The binder, a nanobody, covered a patch of strand on a FeoA family protein from Membranihabitans, along with a neighboring loop and helix. All poses and binding effects described here were computed from predicted structures, and none was measured.

Target sequence: MAIIDLSQLKTYTPALIHQIHNSFCEVRLLELGFLPGKKIEVIRKSPFGHTFYIKTNSGCFALRKNEASSIQVKCI

Starting nanobody, numbered sequentially along the chain: QVQLVESGGGSVQAGGSLRLSCAASGVDSYVREMGWFRQAPGKQREFVAAIDGKSGSTYYADSVKGRFTITRDNAKNTMYLQMDSLKPEDTAVYYCNAVKVYSSGRASEYWGQGTQVTVSS

Backbone model:
Amino acid sequence: MAIIDLSQLKTYTPALIHQIHNSFCEVRLLELGFLPGKKIEVIRKSPFGHTFYIKTNSGCFALRKNEASSIQVKCI
Amino acid sequence: QVQLVESGGGSVQAGGSLRLSCAASGVDSYVREMGWFRQAPGKQREFVAAIDGKSGSTYYADSVKGRFTITRDNAKNTMYLQMDSLKPEDTAVYYCNAVKVYSSGRASEYWGQGTQVTVSS
């Protein structure tokens, strides 16, 4: 299966977190529970604010585009 | 806590129009976005339209662009979806949605009960 950035994932498409590849964002993302192997899904993309509304097992989150682009996922 | 109540659903013939309303309570400065989703029988819920909580900027799914218009009346805390040129494929339960976003980055979703829209040939 292809590995893509979360920012490229279509809405309502379940995926698994593969890795985080931006060390600047990594601590915050890990604290929010974005760990390899966890399920993730994009609920909505805001085209004007470059904001991604996402759902995980830990709840819902709003990520900026650079944060979403730092998360690689594997489509299920 | 946000509470959302939809109204205005019904049956119309193709080419007709309906206006949906979403009365909102508990709306505060953390509500980033409000919008409409729909779910047809046997299908997954899909995005229809959204409006930014502060700027009023709008965003539409490709399938409804040019036919549907989302608006907001801040004085009444009510969001509207004007649906023109309705097609049978627009038949679905329509849900109002709101998203709060906190400074931590956590978000909360809120949904209404849904209102049925039926478009017949």

In the starting model, the binder's CDR3 paired its backbone with the target strand at C60 and A62. Binder E33 and N97 made polar contacts with target R44, V99 and V101 lay against target Y53, and CDR2 met the target loop at P47 and F48.

The first variant combined R32Y in CDR1 with N97F in CDR3, and predicted affinity fell. Binder R32 had only grazed target Y53, whereas N97 had hydrogen-bonded to target R44, which a phenylalanine side chain cannot do. That loss may have mattered, but the variant could not be placed confidently on the target.

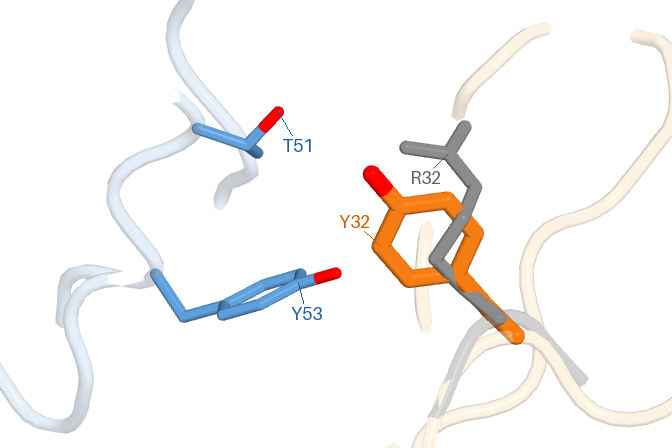
R32Y laid onto the earlier pose near target T51 and Y53, with the old side chain gray, the new one orange and target residues blue. The close-ups each come from a single predicted structure, whose polar contacts are dashed; the description keeps to bonds found in a majority of the models.

R32K with E109A was predicted to bind worse than the starting design. Lysine kept the positive charge at binder position 32, while alanine removed most of the CDR3 side chain that had rested on target I43. No reliable pose emerged to show which mattered.

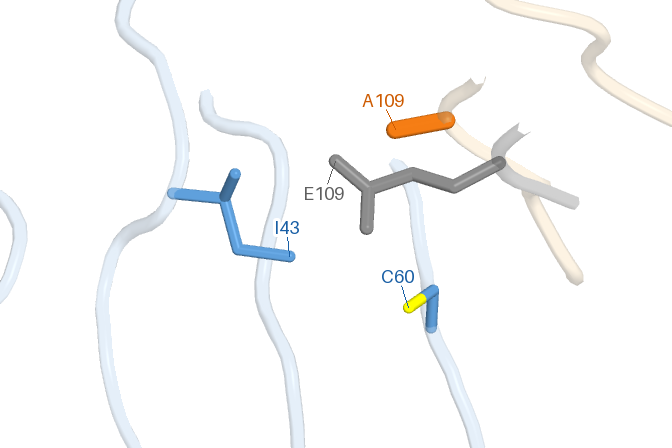
E109A with target I43 and C60.

The modelled interaction got weaker with V101F and E109M, both in CDR3. Binder V101 had fitted against target Y53 and A62, where a phenyl ring may have been too large. Methionine could in principle have kept the contact with target I43, but the pose was uncertain.

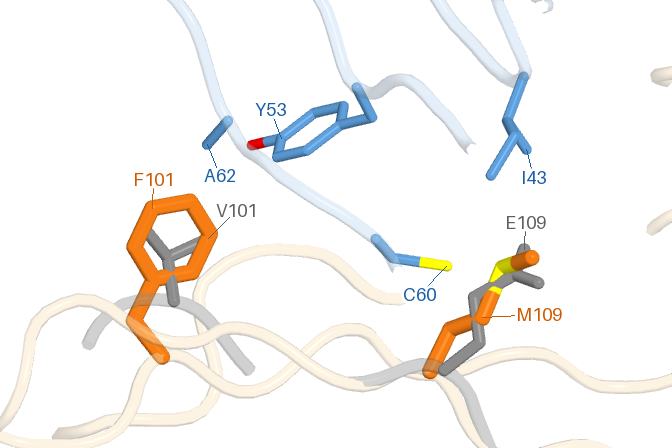
E109M and V101F laid onto the earlier pose, with target I43, Y53, C60 and A62.

E33W in CDR1 with A50W in CDR2 came out behind in the prediction. Binder E33 had formed a salt bridge with target R44 and a hydrogen bond to target Y53, and A50 had just reached R44. The tryptophans removed the charge and added considerable bulk, which may explain why no dependable pose was found.

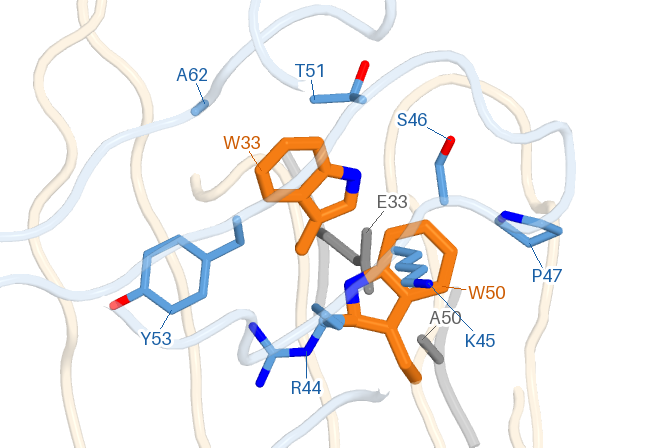
E33W and A50W with target R44, the K45 to P47 segment, T51, Y53 and A62.

V101T with A107Q was predicted to destabilize the complex. Binder A107 had paired its backbone with target C60 and nestled against C60 and F61. Both substitutions put polar groups where small hydrocarbon side chains had touched the target, a possible cost, although the new arrangement was unresolved.

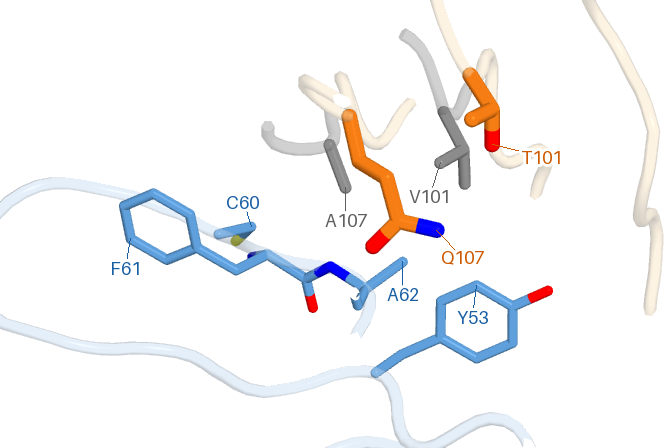
A107Q and V101T laid onto the earlier pose, with target Y53, C60, F61 and A62.

R32L alone lowered predicted affinity and left the binding pose in doubt. The arginine's marginal contact with target Y53 did not explain this. Tyrosine, lysine and leucine had all appeared here in poorer variants, but only leucine was tested by itself.

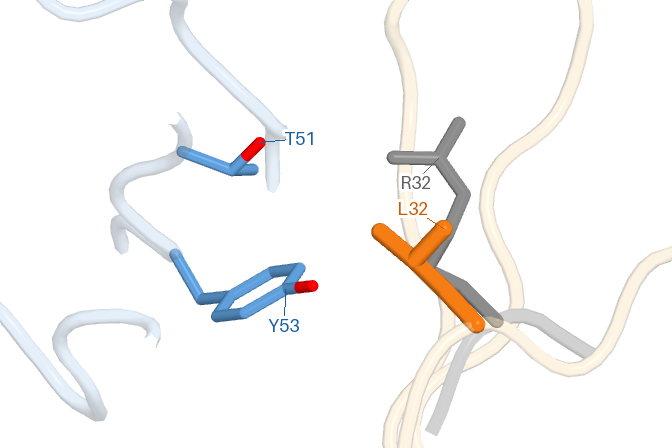
R32L with target T51 and Y53.

With S104W and E109S in CDR3, the nanobody was predicted to bind worse. Binder S104 had made a backbone hydrogen bond to target R28, and E109 had leaned on target I43. Bulk beside the target helix or lost packing on the strand could have been responsible; the model was too uncertain to tell.

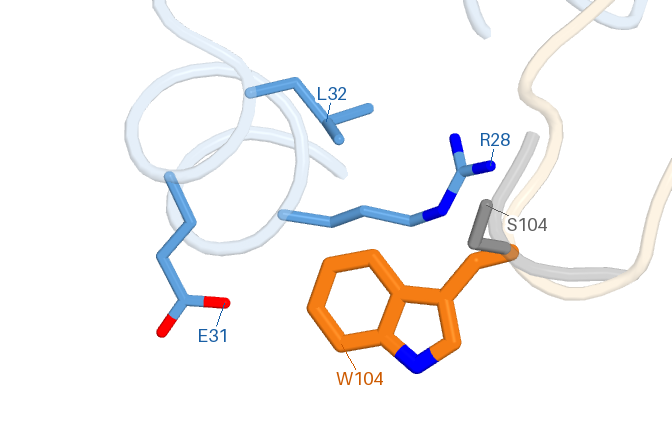
S104W with target R28, E31 and L32.

D52R in CDR2 raised predicted affinity and became the running best. The aspartate had made no consistent contact, whereas the arginine lay against target F48, plausibly because its long chain and flat, charged tip suit an aromatic ring. Binder E33 also gained packing on F48 and a hydrogen bond to target S46. It lost its packing on target R44 while keeping the salt bridge, and binder framework residue F37 lost contact with target Y12.

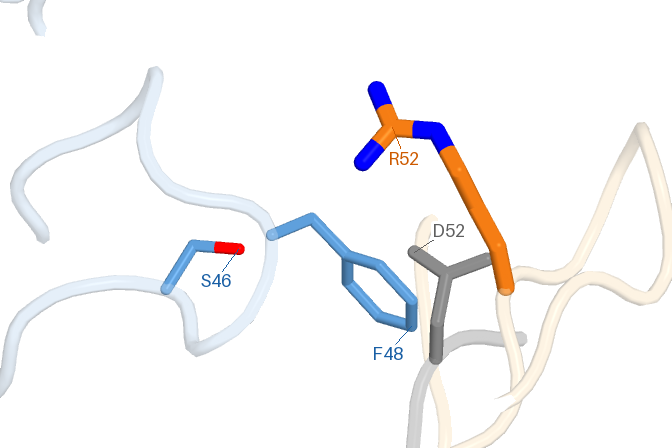
D52R with target S46 and F48.

On this new background, Y59W with G105Y weakened the modelled interaction. Binder Y59 in CDR2 had covered target P47 and F48, and G105 in CDR3 had paired its backbone with target A62. A rigid ring in place of glycine may have disturbed that pairing, but no trustworthy pose was available to check.

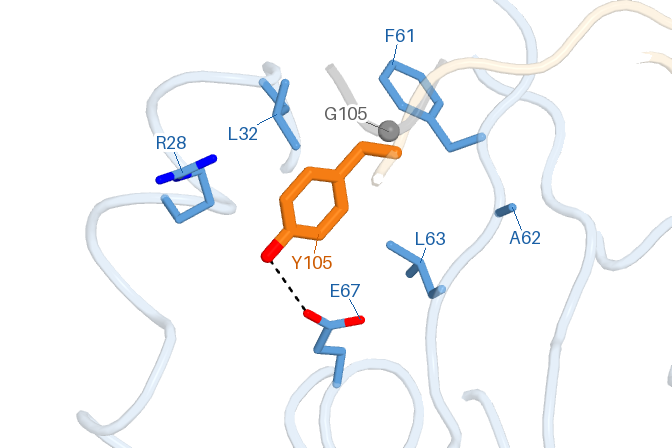
G105Y with target R28, L32, F61, A62, L63 and E67.

N97Q with S104E came out behind the running best in the prediction. Glutamine kept the hydrogen bond to target R44. Binder S104, by then only brushing target R28 and L32, gave way to a glutamate that made a backbone hydrogen bond to R28 but no salt bridge. These contacts did not account for the decline.

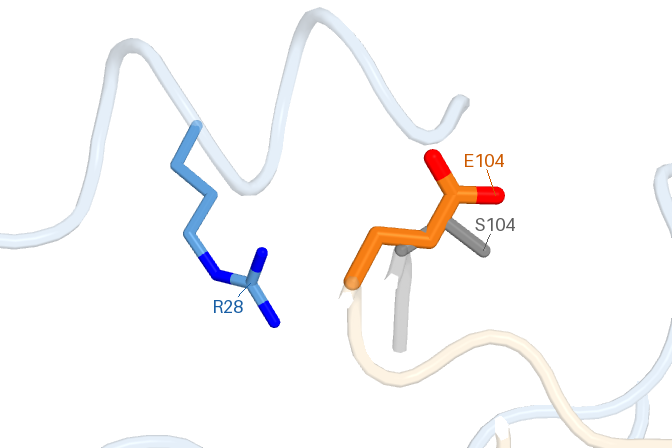
S104E with target R28.

Predicted affinity also fell with N97S alone. Serine still hydrogen-bonded to target R44, but binder E33 lost its packing on target F48. Together with the glutamine variant, this suggested that the bond alone was not enough and that the length of asparagine might suit the site.

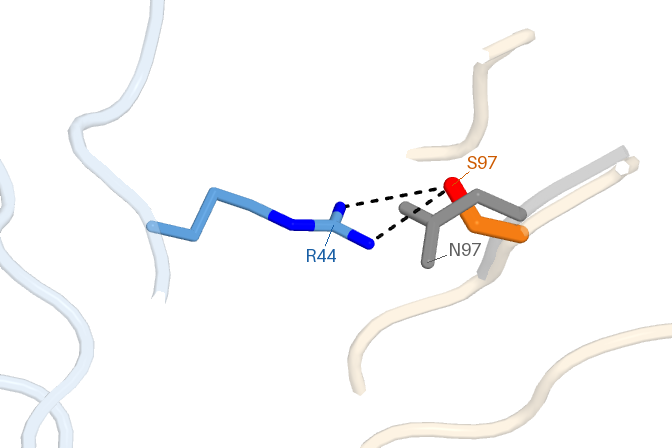
N97S with target R44.

Y59K with G105Q was predicted to stabilize the complex, and both substitutions were carried forward. Lysine preserved the packing on target P47 and F48. Glutamine kept the backbone pairing with target A62 and added hydrogen bonds to target R28, E67 and the A62 backbone, as well as packing on target L32. A flexible amide that both donates and accepts hydrogen bonds suits such a mixed-charge site. The new contacts pointed to binder Q105, although neither substitution was tested alone.

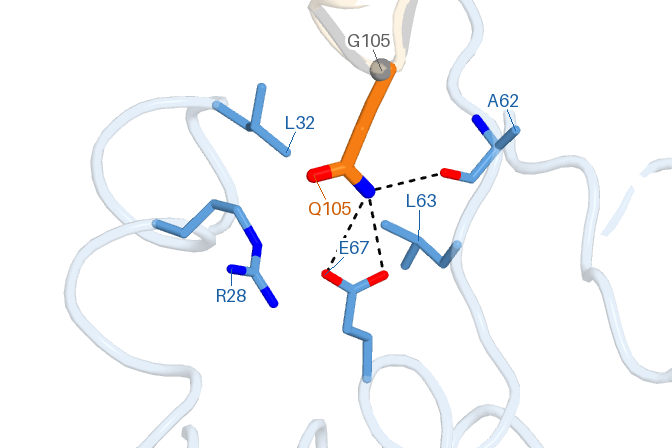
G105Q with target R28, L32, A62, L63 and E67.

E33R with N97F made the modelled interaction far weaker, and no credible pose remained. Binder E33 had been engaging target R44, S46, F48 and Y53. Arginine replaced a salt-bridge partner of R44 with a like charge, while phenylalanine removed the side chain through which binder N97 could bond to it. Together they probably left R44 poorly accommodated.

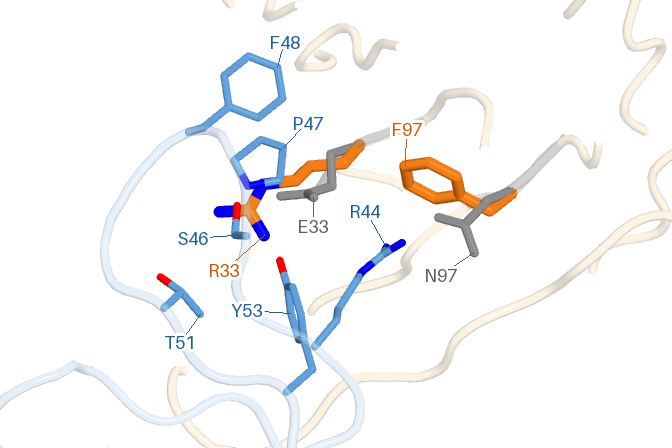
E33R and N97F laid onto the earlier pose, with target R44, S46, P47, F48, T51 and Y53.

Predicted affinity dropped sharply with R52W and K59L in CDR2. Binder R52 had lain against target F48, and K59 against P47 and F48. The variant could not be positioned with confidence, but the outcome suggested that greater hydrophobicity was not enough to suit this nonpolar loop.

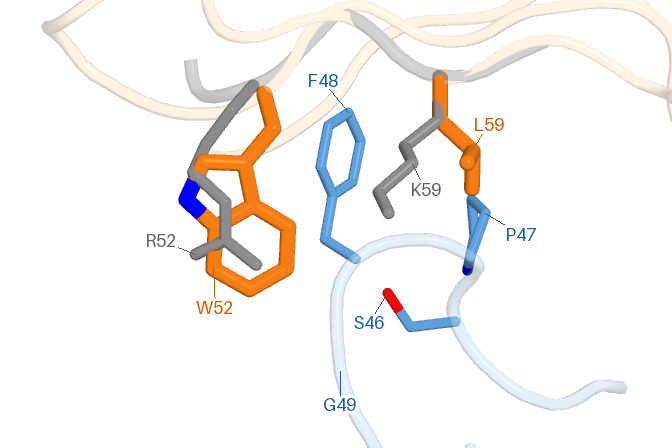
R52W and K59L laid onto the earlier pose, with target S46, P47, F48 and G49.

T58F in CDR2 with R106P in CDR3 was predicted to bind far worse. Binder T58 had scarcely touched target F48, whereas R106 had hydrogen-bonded to the backbone of target S58 and rested on target F61. Proline cannot donate that bond and may have distorted the paired CDR3 backbone, though the pose was indeterminate and T58F could have contributed.

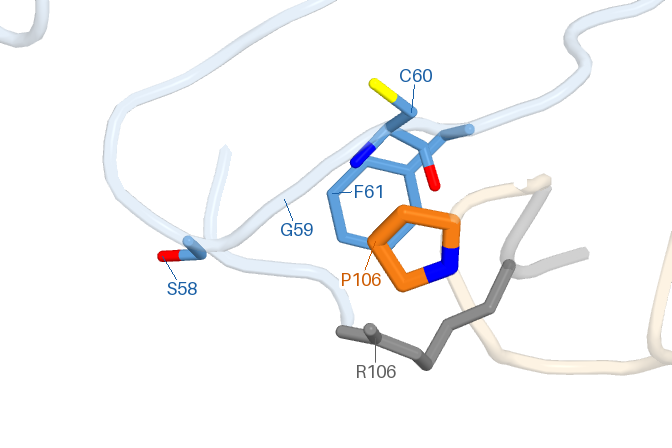
R106P laid onto the earlier pose, with target S58, G59, C60 and F61.

V99A with S103P, both in CDR3, came out ahead in the prediction and became the running best. Alanine still packed on target Y53, and proline lightly touched target R28 where serine had made no lasting contact. The contacts explained little. Proline may have stiffened the loop, or alanine eased crowding, but their effects were not separated.

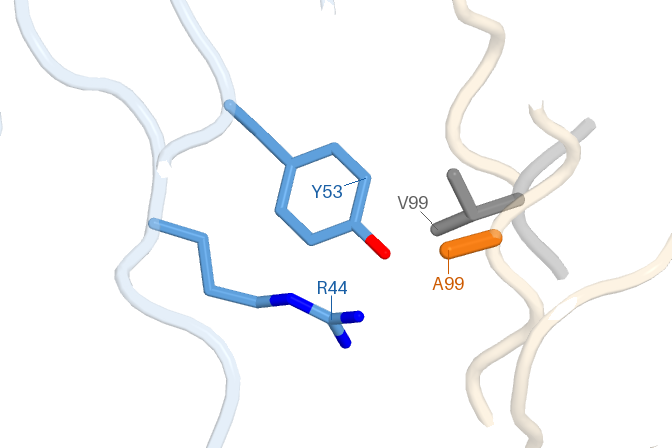
V99A with target R44 and Y53.

S57N in CDR2 left predicted affinity essentially unchanged and was not retained. Both small polar side chains only skimmed target F48, consistent with a position at the rim of the interface.

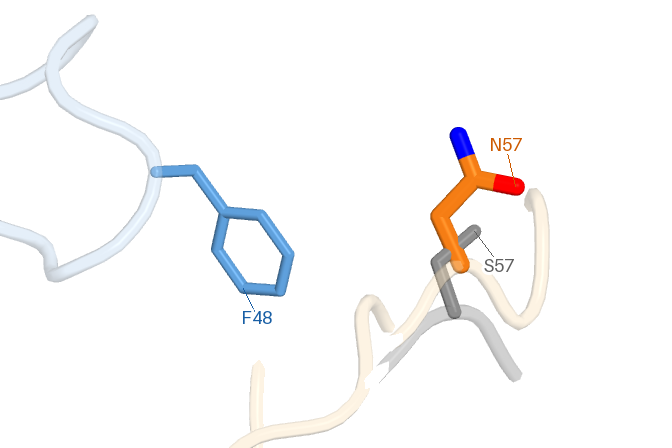
S57N with target F48.

E109F strengthened the modelled interaction and was kept. In the running best, binder E109 had formed a salt bridge with target R44. Phenylalanine instead packed on target I43, R44 and Y53, and binder A107 gained packing on target C60. Binder E33 also lost its salt bridge with R44, so the added packing apparently outweighed the lost charge pairing. Alanine, methionine and serine here had appeared only in paired substitutions on the starting design, so they were not directly comparable.

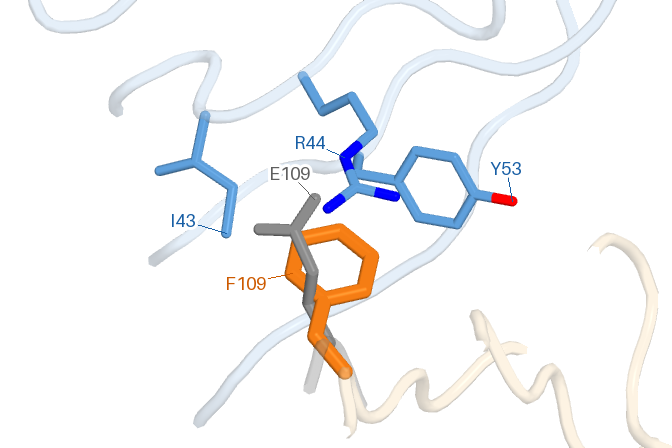
E109F with target I43, R44 and Y53.

The best design overall carried D52R, Y59K, V99A, S103P, G105Q and E109F. It had a confidently modelled interface and was predicted to bind far better than the starting nanobody.

Final sequence: QVQLVESGGGSVQAGGSLRLSCAASGVDSYVREMGWFRQAPGKQREFVAAIRGKSGSTKYADSVKGRFTITRDNAKNTMYLQMDSLKPEDTAVYYCNAAKVYPSQRASFYWGQGTQVTVSS

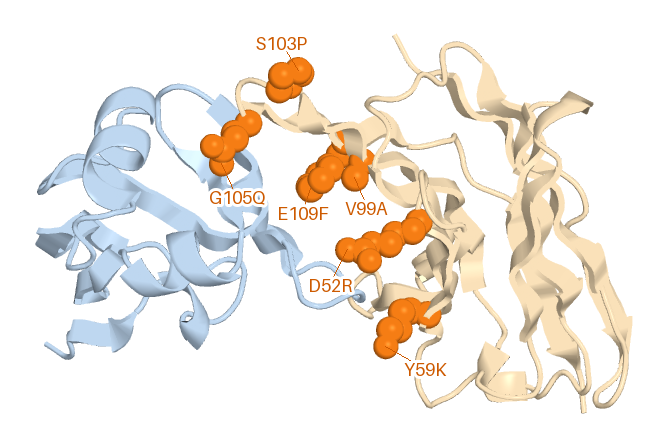
The final complex, with the target pale blue, the binder pale orange and side chains that differ from the start shown as orange spheres.

Overall, the predictions favored a CDR3 paired with the target backbone at C60 and A62, with small nonpolar residues at binder positions 99, 101 and 107 against target Y53 and the strand, and R106 reaching target S58 and F61. The best models had glutamine at binder position 105 bridging target R28 and E67, and an aromatic ring at 109 covering target I43, R44 and Y53. They favored long, positively charged side chains at binder positions 52 and 59 against the target's P47 and F48 loop. Binder E33 and N97 supplied hydrogen bonds to target S46, Y53 and R44, while a salt bridge to R44 appeared dispensable. The predictions argued against binder R32L and N97S and, less firmly because the substitutions came in pairs, against charge reversal at binder position 33, proline at 106, and bulky rings at 33, 50, 52, 97, 101, 104 and 105.